A proline set within a helix is the most distinctive residue of this site, offering a nonpolar ring and no backbone NH. It belongs to the target, a DUF5615 family PIN-like protein from Argonema, of which this sequence may be a single domain.

Target: MKLLLDECIDRKLAKEFVGYEVKTVSQMGWAGTKNGQLLALAAAEFDIFITVDRNLSFQQNLPEFDIAVIVLQASSNRLADLTPLIPKVLGALPTAINGQAIVIGK

The starting design was a 93-residue minibinder: SLEEEIKRLEEKLRRLEEEKEEVLEFIKAKYGVDEVEELVARYFKARAEGDEEAMAFILKGMKSFLISSALSKAIRRTERKIKKLREELEKLQ

Every structure and outcome here was computed, not measured, with each design judged at its predicted interface. Substitutions were always in the binder, and each variant was built on and compared with the reference, the best design up to that point.

Due to A70→S, in helix 3, the predicted interaction was reinforced, and this variant became the reference. The starting design could not be placed reliably on the target. The serine added a hydroxyl but made no consistent contact, so the contacts did not explain the gain.

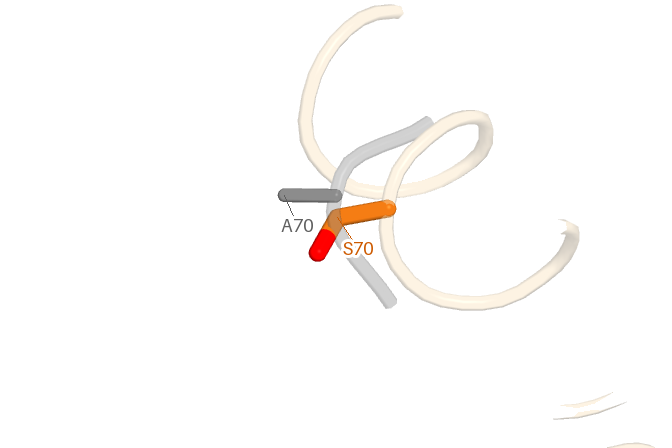
A70→S, with no target residue near enough to draw; close-ups show old side chains in gray, new ones in orange and target residues in blue. The close-ups each come from a single predicted structure, whose polar contacts are dashed; only those that persist from model to model count as bonds in the text.

The M62→I variant, also altered in helix 3, was predicted to bind less strongly than the reference. The methionine had rested against target L90, and with isoleucine the binding mode became uncertain. A shorter, branched side chain may have fitted poorly in this arrangement.

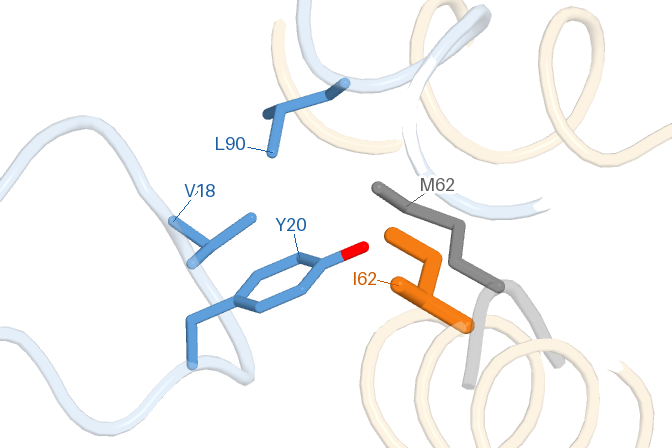
M62→I with target V18, Y20 and L90.

Modelled engagement of the target by the F44→L variant waned sharply. In helix 2, F44 had lain against target P87 and L90, whereas the leucine variant found no dependable placement. This nonpolar patch probably needed the broad face of the ring.

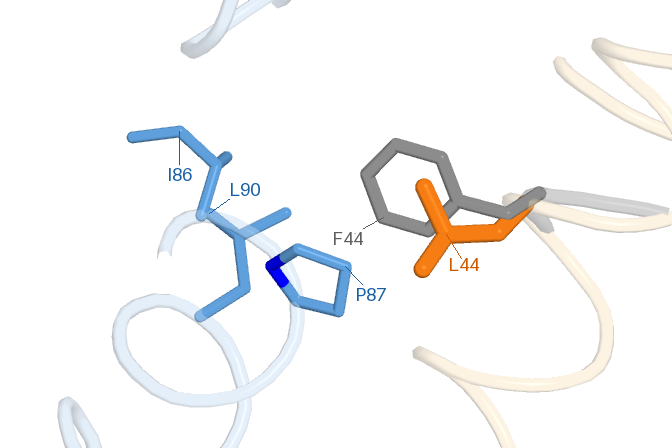
F44→L, overlaid on the earlier design's pose, with target I86, P87 and L90.

Introduced together in helix 3, L59→F and K63→L were a major setback for predicted binding. L59 had touched target Y20, and K63 had hydrogen-bonded to the backbone of target G19. The model could no longer settle on a pose, and the added bulk could not be separated from the lost donor as a cause.

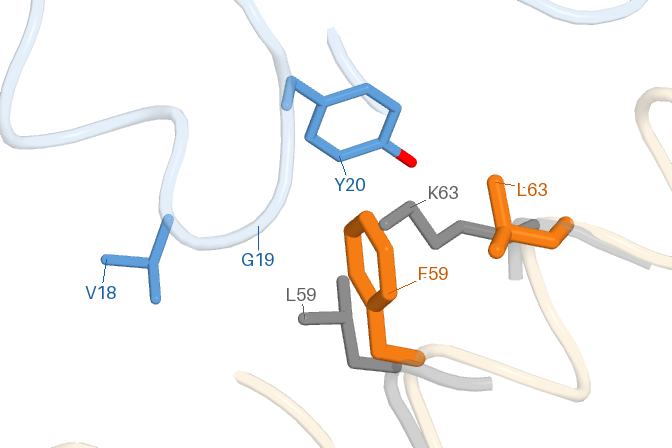
L59→F and K63→L, overlaid on the earlier design's pose, with target V18, G19 and Y20.

In a word, the prediction for S69→G was better, and it was carried forward. This helix 3 serine had touched target P94 and hydrogen-bonded to its backbone, while glycine only grazed it. Binder K73, however, gained contact and a hydrogen bond with target N98, suggesting that removing the side chain let the helix settle differently.

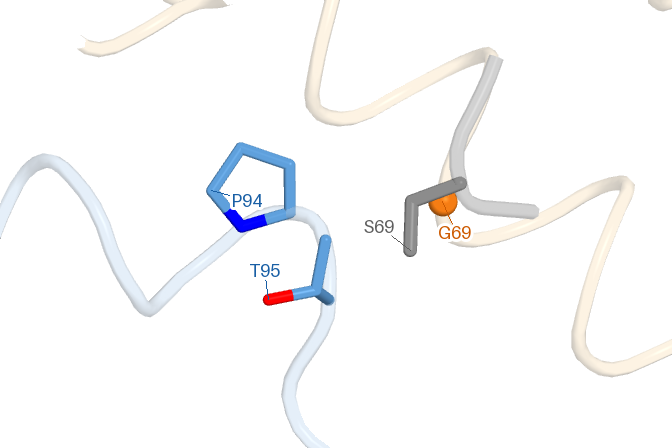
S69→G with target P94 and T95.

M62→I, tried on this new reference, was likely a large setback, going by the model. The methionine had still been leaning on target L90, and with isoleucine there was again no trustworthy pose. Its reach seemed to matter while that contact was in place.

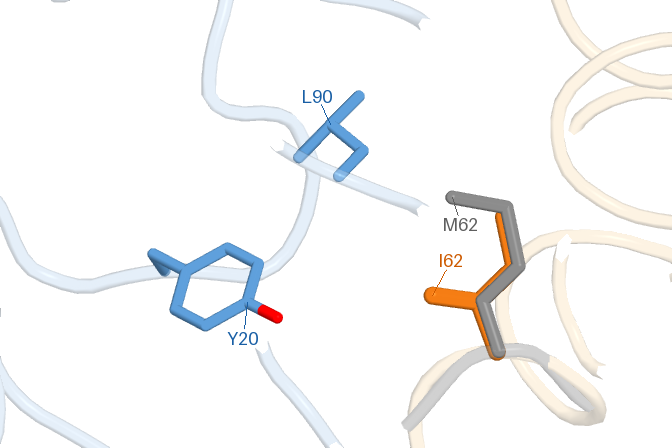
M62→I with target Y20 and L90.

Due to K73→V, the computed interaction was badly undermined. The lysine had extended from helix 3 to touch and hydrogen-bond with target N98. Valine, short and unable to donate a side-chain hydrogen bond, only brushed target A96.

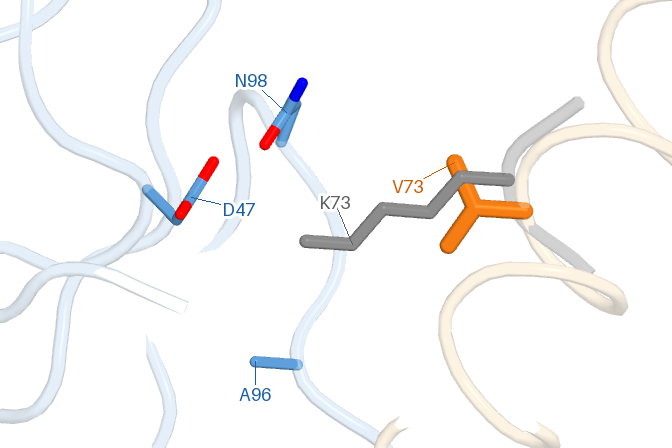
K73→V with target D47, A96 and N98.

The F65→V variant seemed, in the prediction, to bind far less strongly than the reference. The helix 3 phenylalanine had covered target P94, and without it the binder had no reliable placement. Aromatic rings sit well against proline, and valine was probably too small to substitute.

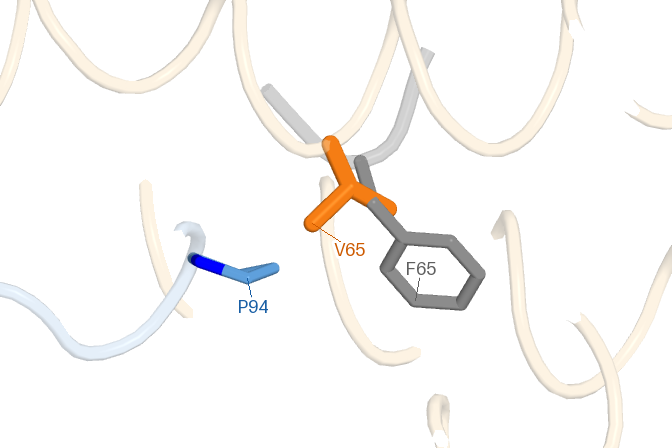
F65→V with target P94.

Predicted engagement by the L66→N variant intensified, and it became the reference. In helix 3, leucine had touched target M1, Y20, L93 and P94. Asparagine kept only Y20, adding a hydrogen bond to it.

The surrounding interface shifted too. Binder E37 met target G91, binder Y43 met target V18, and binder L59 moved from target Y20 to V18. Binder M62 lost its hold on target L90, and binder K63 its bond to target G19. The gain may have come from this reseating around a smaller side chain.

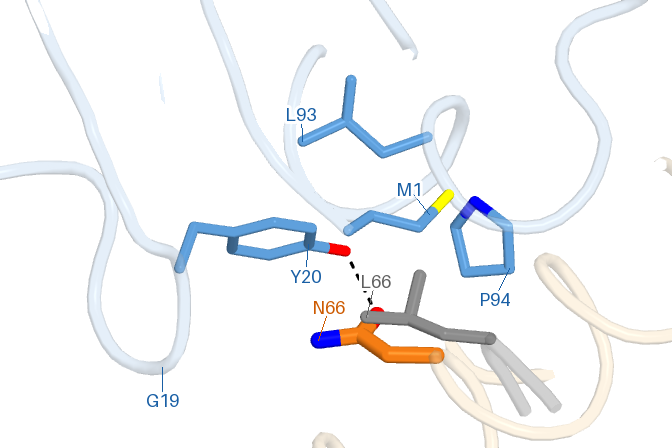
L66→N with target M1, G19, Y20, L93 and P94.

Introduced into helix 2, R47→H was a severe setback for modelled binding. Arginine had formed a salt bridge with target E16, whereas the shorter, mostly uncharged histidine made no lasting contact. Several contacts reverted toward the earlier arrangement, with binder M62 back against target L90 and binder E37 and Y43 losing their partners.

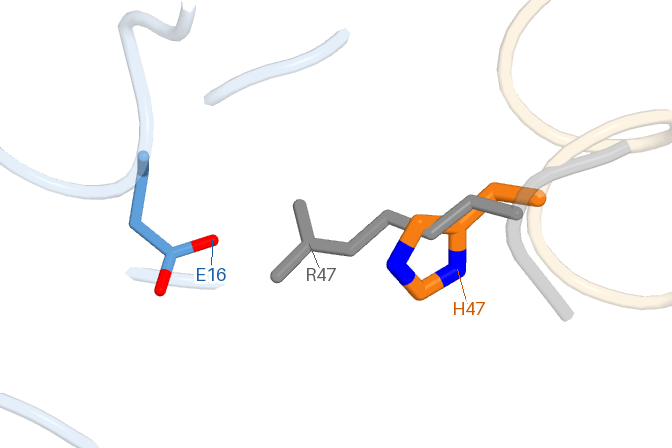
R47→H with target E16.

For E37→K with L59→M, the computed verdict was much worse. Position 37, in helix 2, still touched target G91 despite the charge reversal. Position 59 moved from target V18 to G19, and binder N66 picked up target M1. These modest changes did not account for the drop or single out either substitution.

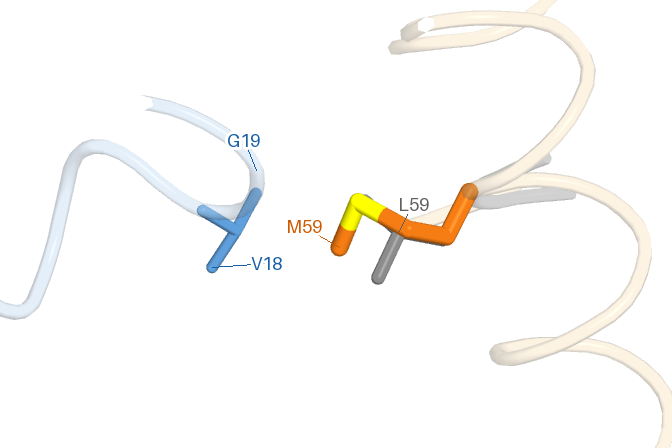
L59→M with target V18 and G19.

R77→H, in helix 3, was predicted to be a large setback. The salt bridge from arginine to target D66 gave way to a glancing contact, and binder K73 lost a hydrogen bond to the backbone of target A96. Histidine presumably lacked the length and charge to hold this part of the helix down.

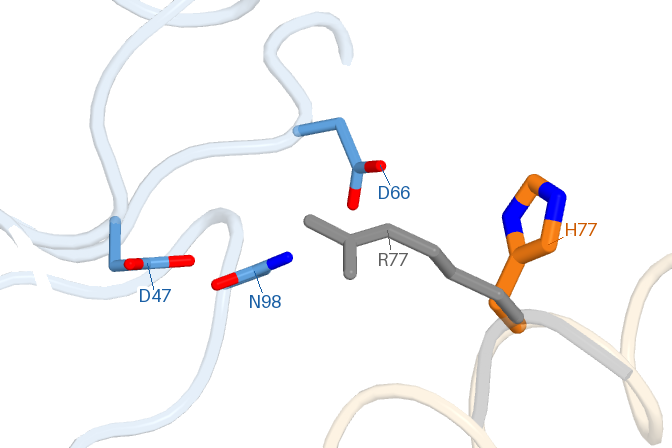
R77→H with target D47, D66 and N98.

Due to M62→I, now made alongside N66, the predicted interaction was reinforced, and the variant became the reference. By this point methionine only skimmed target V18 and L90, and isoleucine similarly skimmed V18 and Y20. Binder N66 gained a hydrogen bond to the backbone of target G19, while binder F65 left target P94. A substitution that had twice fared poorly perhaps helped here because there was no longer a firm L90 contact to lose.

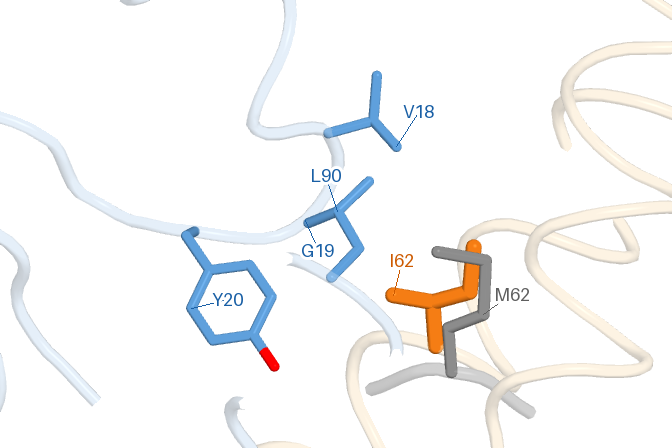
M62→I with target V18, G19, Y20 and L90.

The V36→H variant was expected to bind much less strongly than the reference. Valine had fitted from helix 2 against target G91 and P94, and histidine left the pose unresolved. Its larger, polar ring probably crowded a place where the two helices came close.

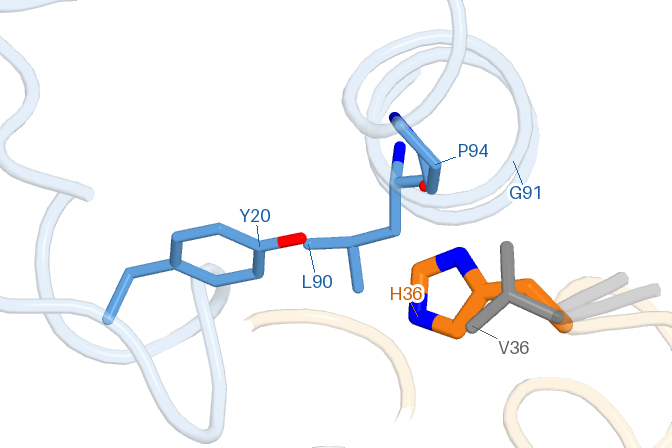
V36→H with target Y20, L90, G91 and P94.

Computed engagement by the R47→Q variant fell steeply. The salt bridge to target E16 was removed, and no credible pose remained. Glutamine can hydrogen-bond but is neutral, so together with the histidine result this pointed to a need for arginine's charge, its reach, or both.

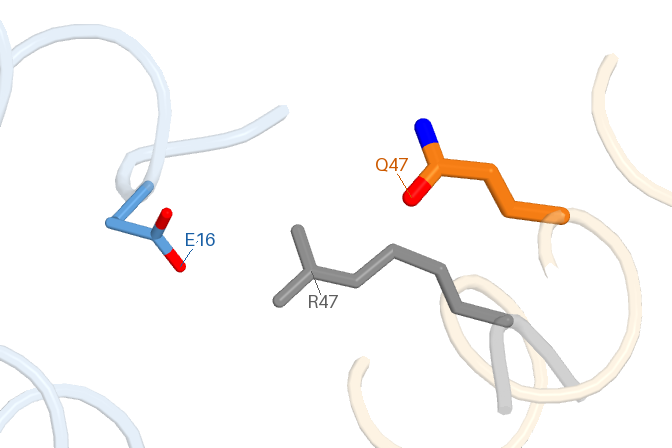
R47→Q with target E16.

Introduced into this binder, N66→V was a neutral change for predicted binding, and asparagine was retained. Valine kept the contacts with target M1 and Y20 but gave up hydrogen bonds to the backbone of M1 and G19. Compact size therefore seemed more important here than polarity, consistent with the earlier gain over leucine.

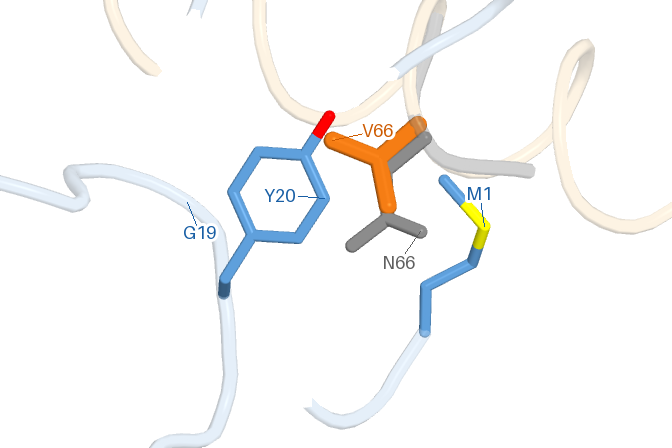
N66→V with target M1, G19 and Y20.

The prediction for L59→M with R76→K, both in helix 3, came out far worse. Position 59 stayed against target V18, while position 76 lost a faint contact with target I97. Binder N66 lost its bond to target G19, binder K73 traded contact with target M1 for N98, and binder F65 returned to target P94. Both variants containing M59 had fared badly, but neither tested it alone.

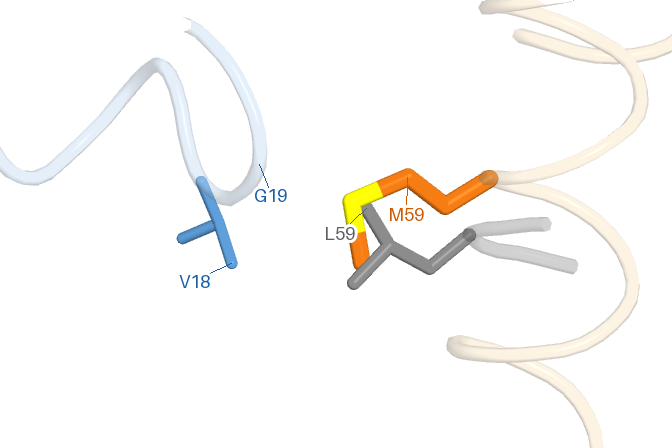
L59→M with target V18 and G19.

V36→A with L59→A was likely an improvement, according to the model, and both were kept. A36 retained target P94 but let go of G91, and A59 only brushed target V18 and G19. Binder I62 now settled against target V18, while binder K63 left target G19. Smaller side chains may have allowed a closer approach, though neither substitution could be credited alone.

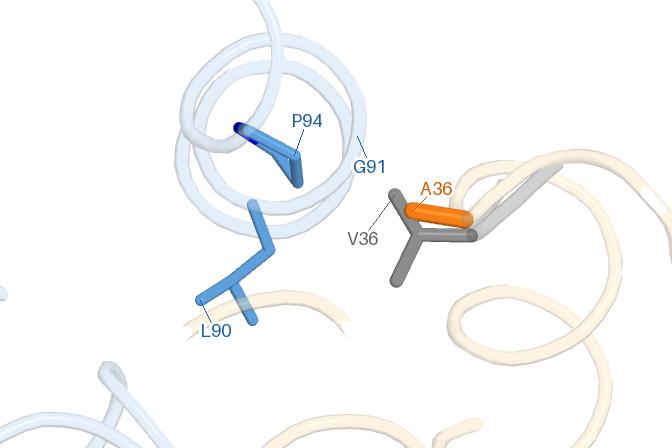
V36→A with target L90, G91 and P94.

That variant was the best overall, with a confidently modelled interface and far better predicted binding than the start. It carried V36→A, L59→A, M62→I, L66→N, S69→G and A70→S.

Final design: SLEEEIKRLEEKLRRLEEEKEEVLEFIKAKYGVDEAEELVARYFKARAEGDEEAMAFIAKGIKSFNISGSLSKAIRRTERKIKKLREELEKLQ

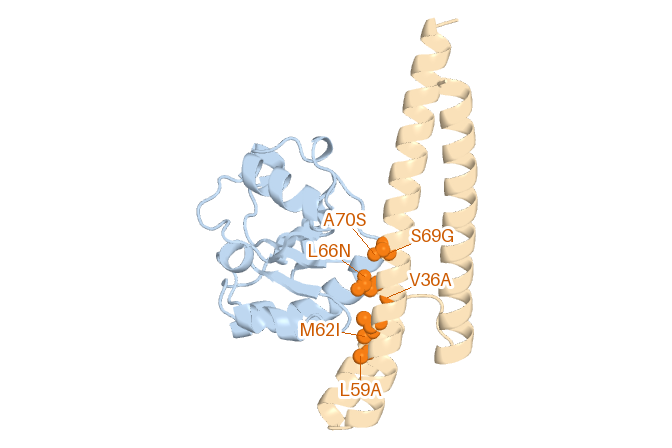
The whole final complex, with the target in pale blue, the binder in pale orange and side chains that differ from the start as orange spheres.

For this target, the predictions favored a largely nonpolar centre flanked by long, positively charged side chains. On binder helix 2, F44 and V40 covered target P87 and L90, A36 met target P94, E37 met target G91, and Y43 joined I62 of helix 3 against target V18. Binder R47 paired with target E16, and binder R77 and R80 with target D66. Binder K73 lay along target M1 and D47 and hydrogen-bonded to target A96 and N98. Binder position 66 suited a compact residue, asparagine or valine, against target M1 and Y20, while binder S70 bonded to the backbone of that same methionine.

The predictions argued against shortening or neutralizing binder R47, K73 or R77, against replacing the ring of F44 (or of F65 while it covered target P94), and against histidine at 36. They favored small residues at 69 and, as a pair, at 36 and 59. Isoleucine at 62 was favored only after the interface had shifted, so a rejected substitution can be worth revisiting once its neighbours change.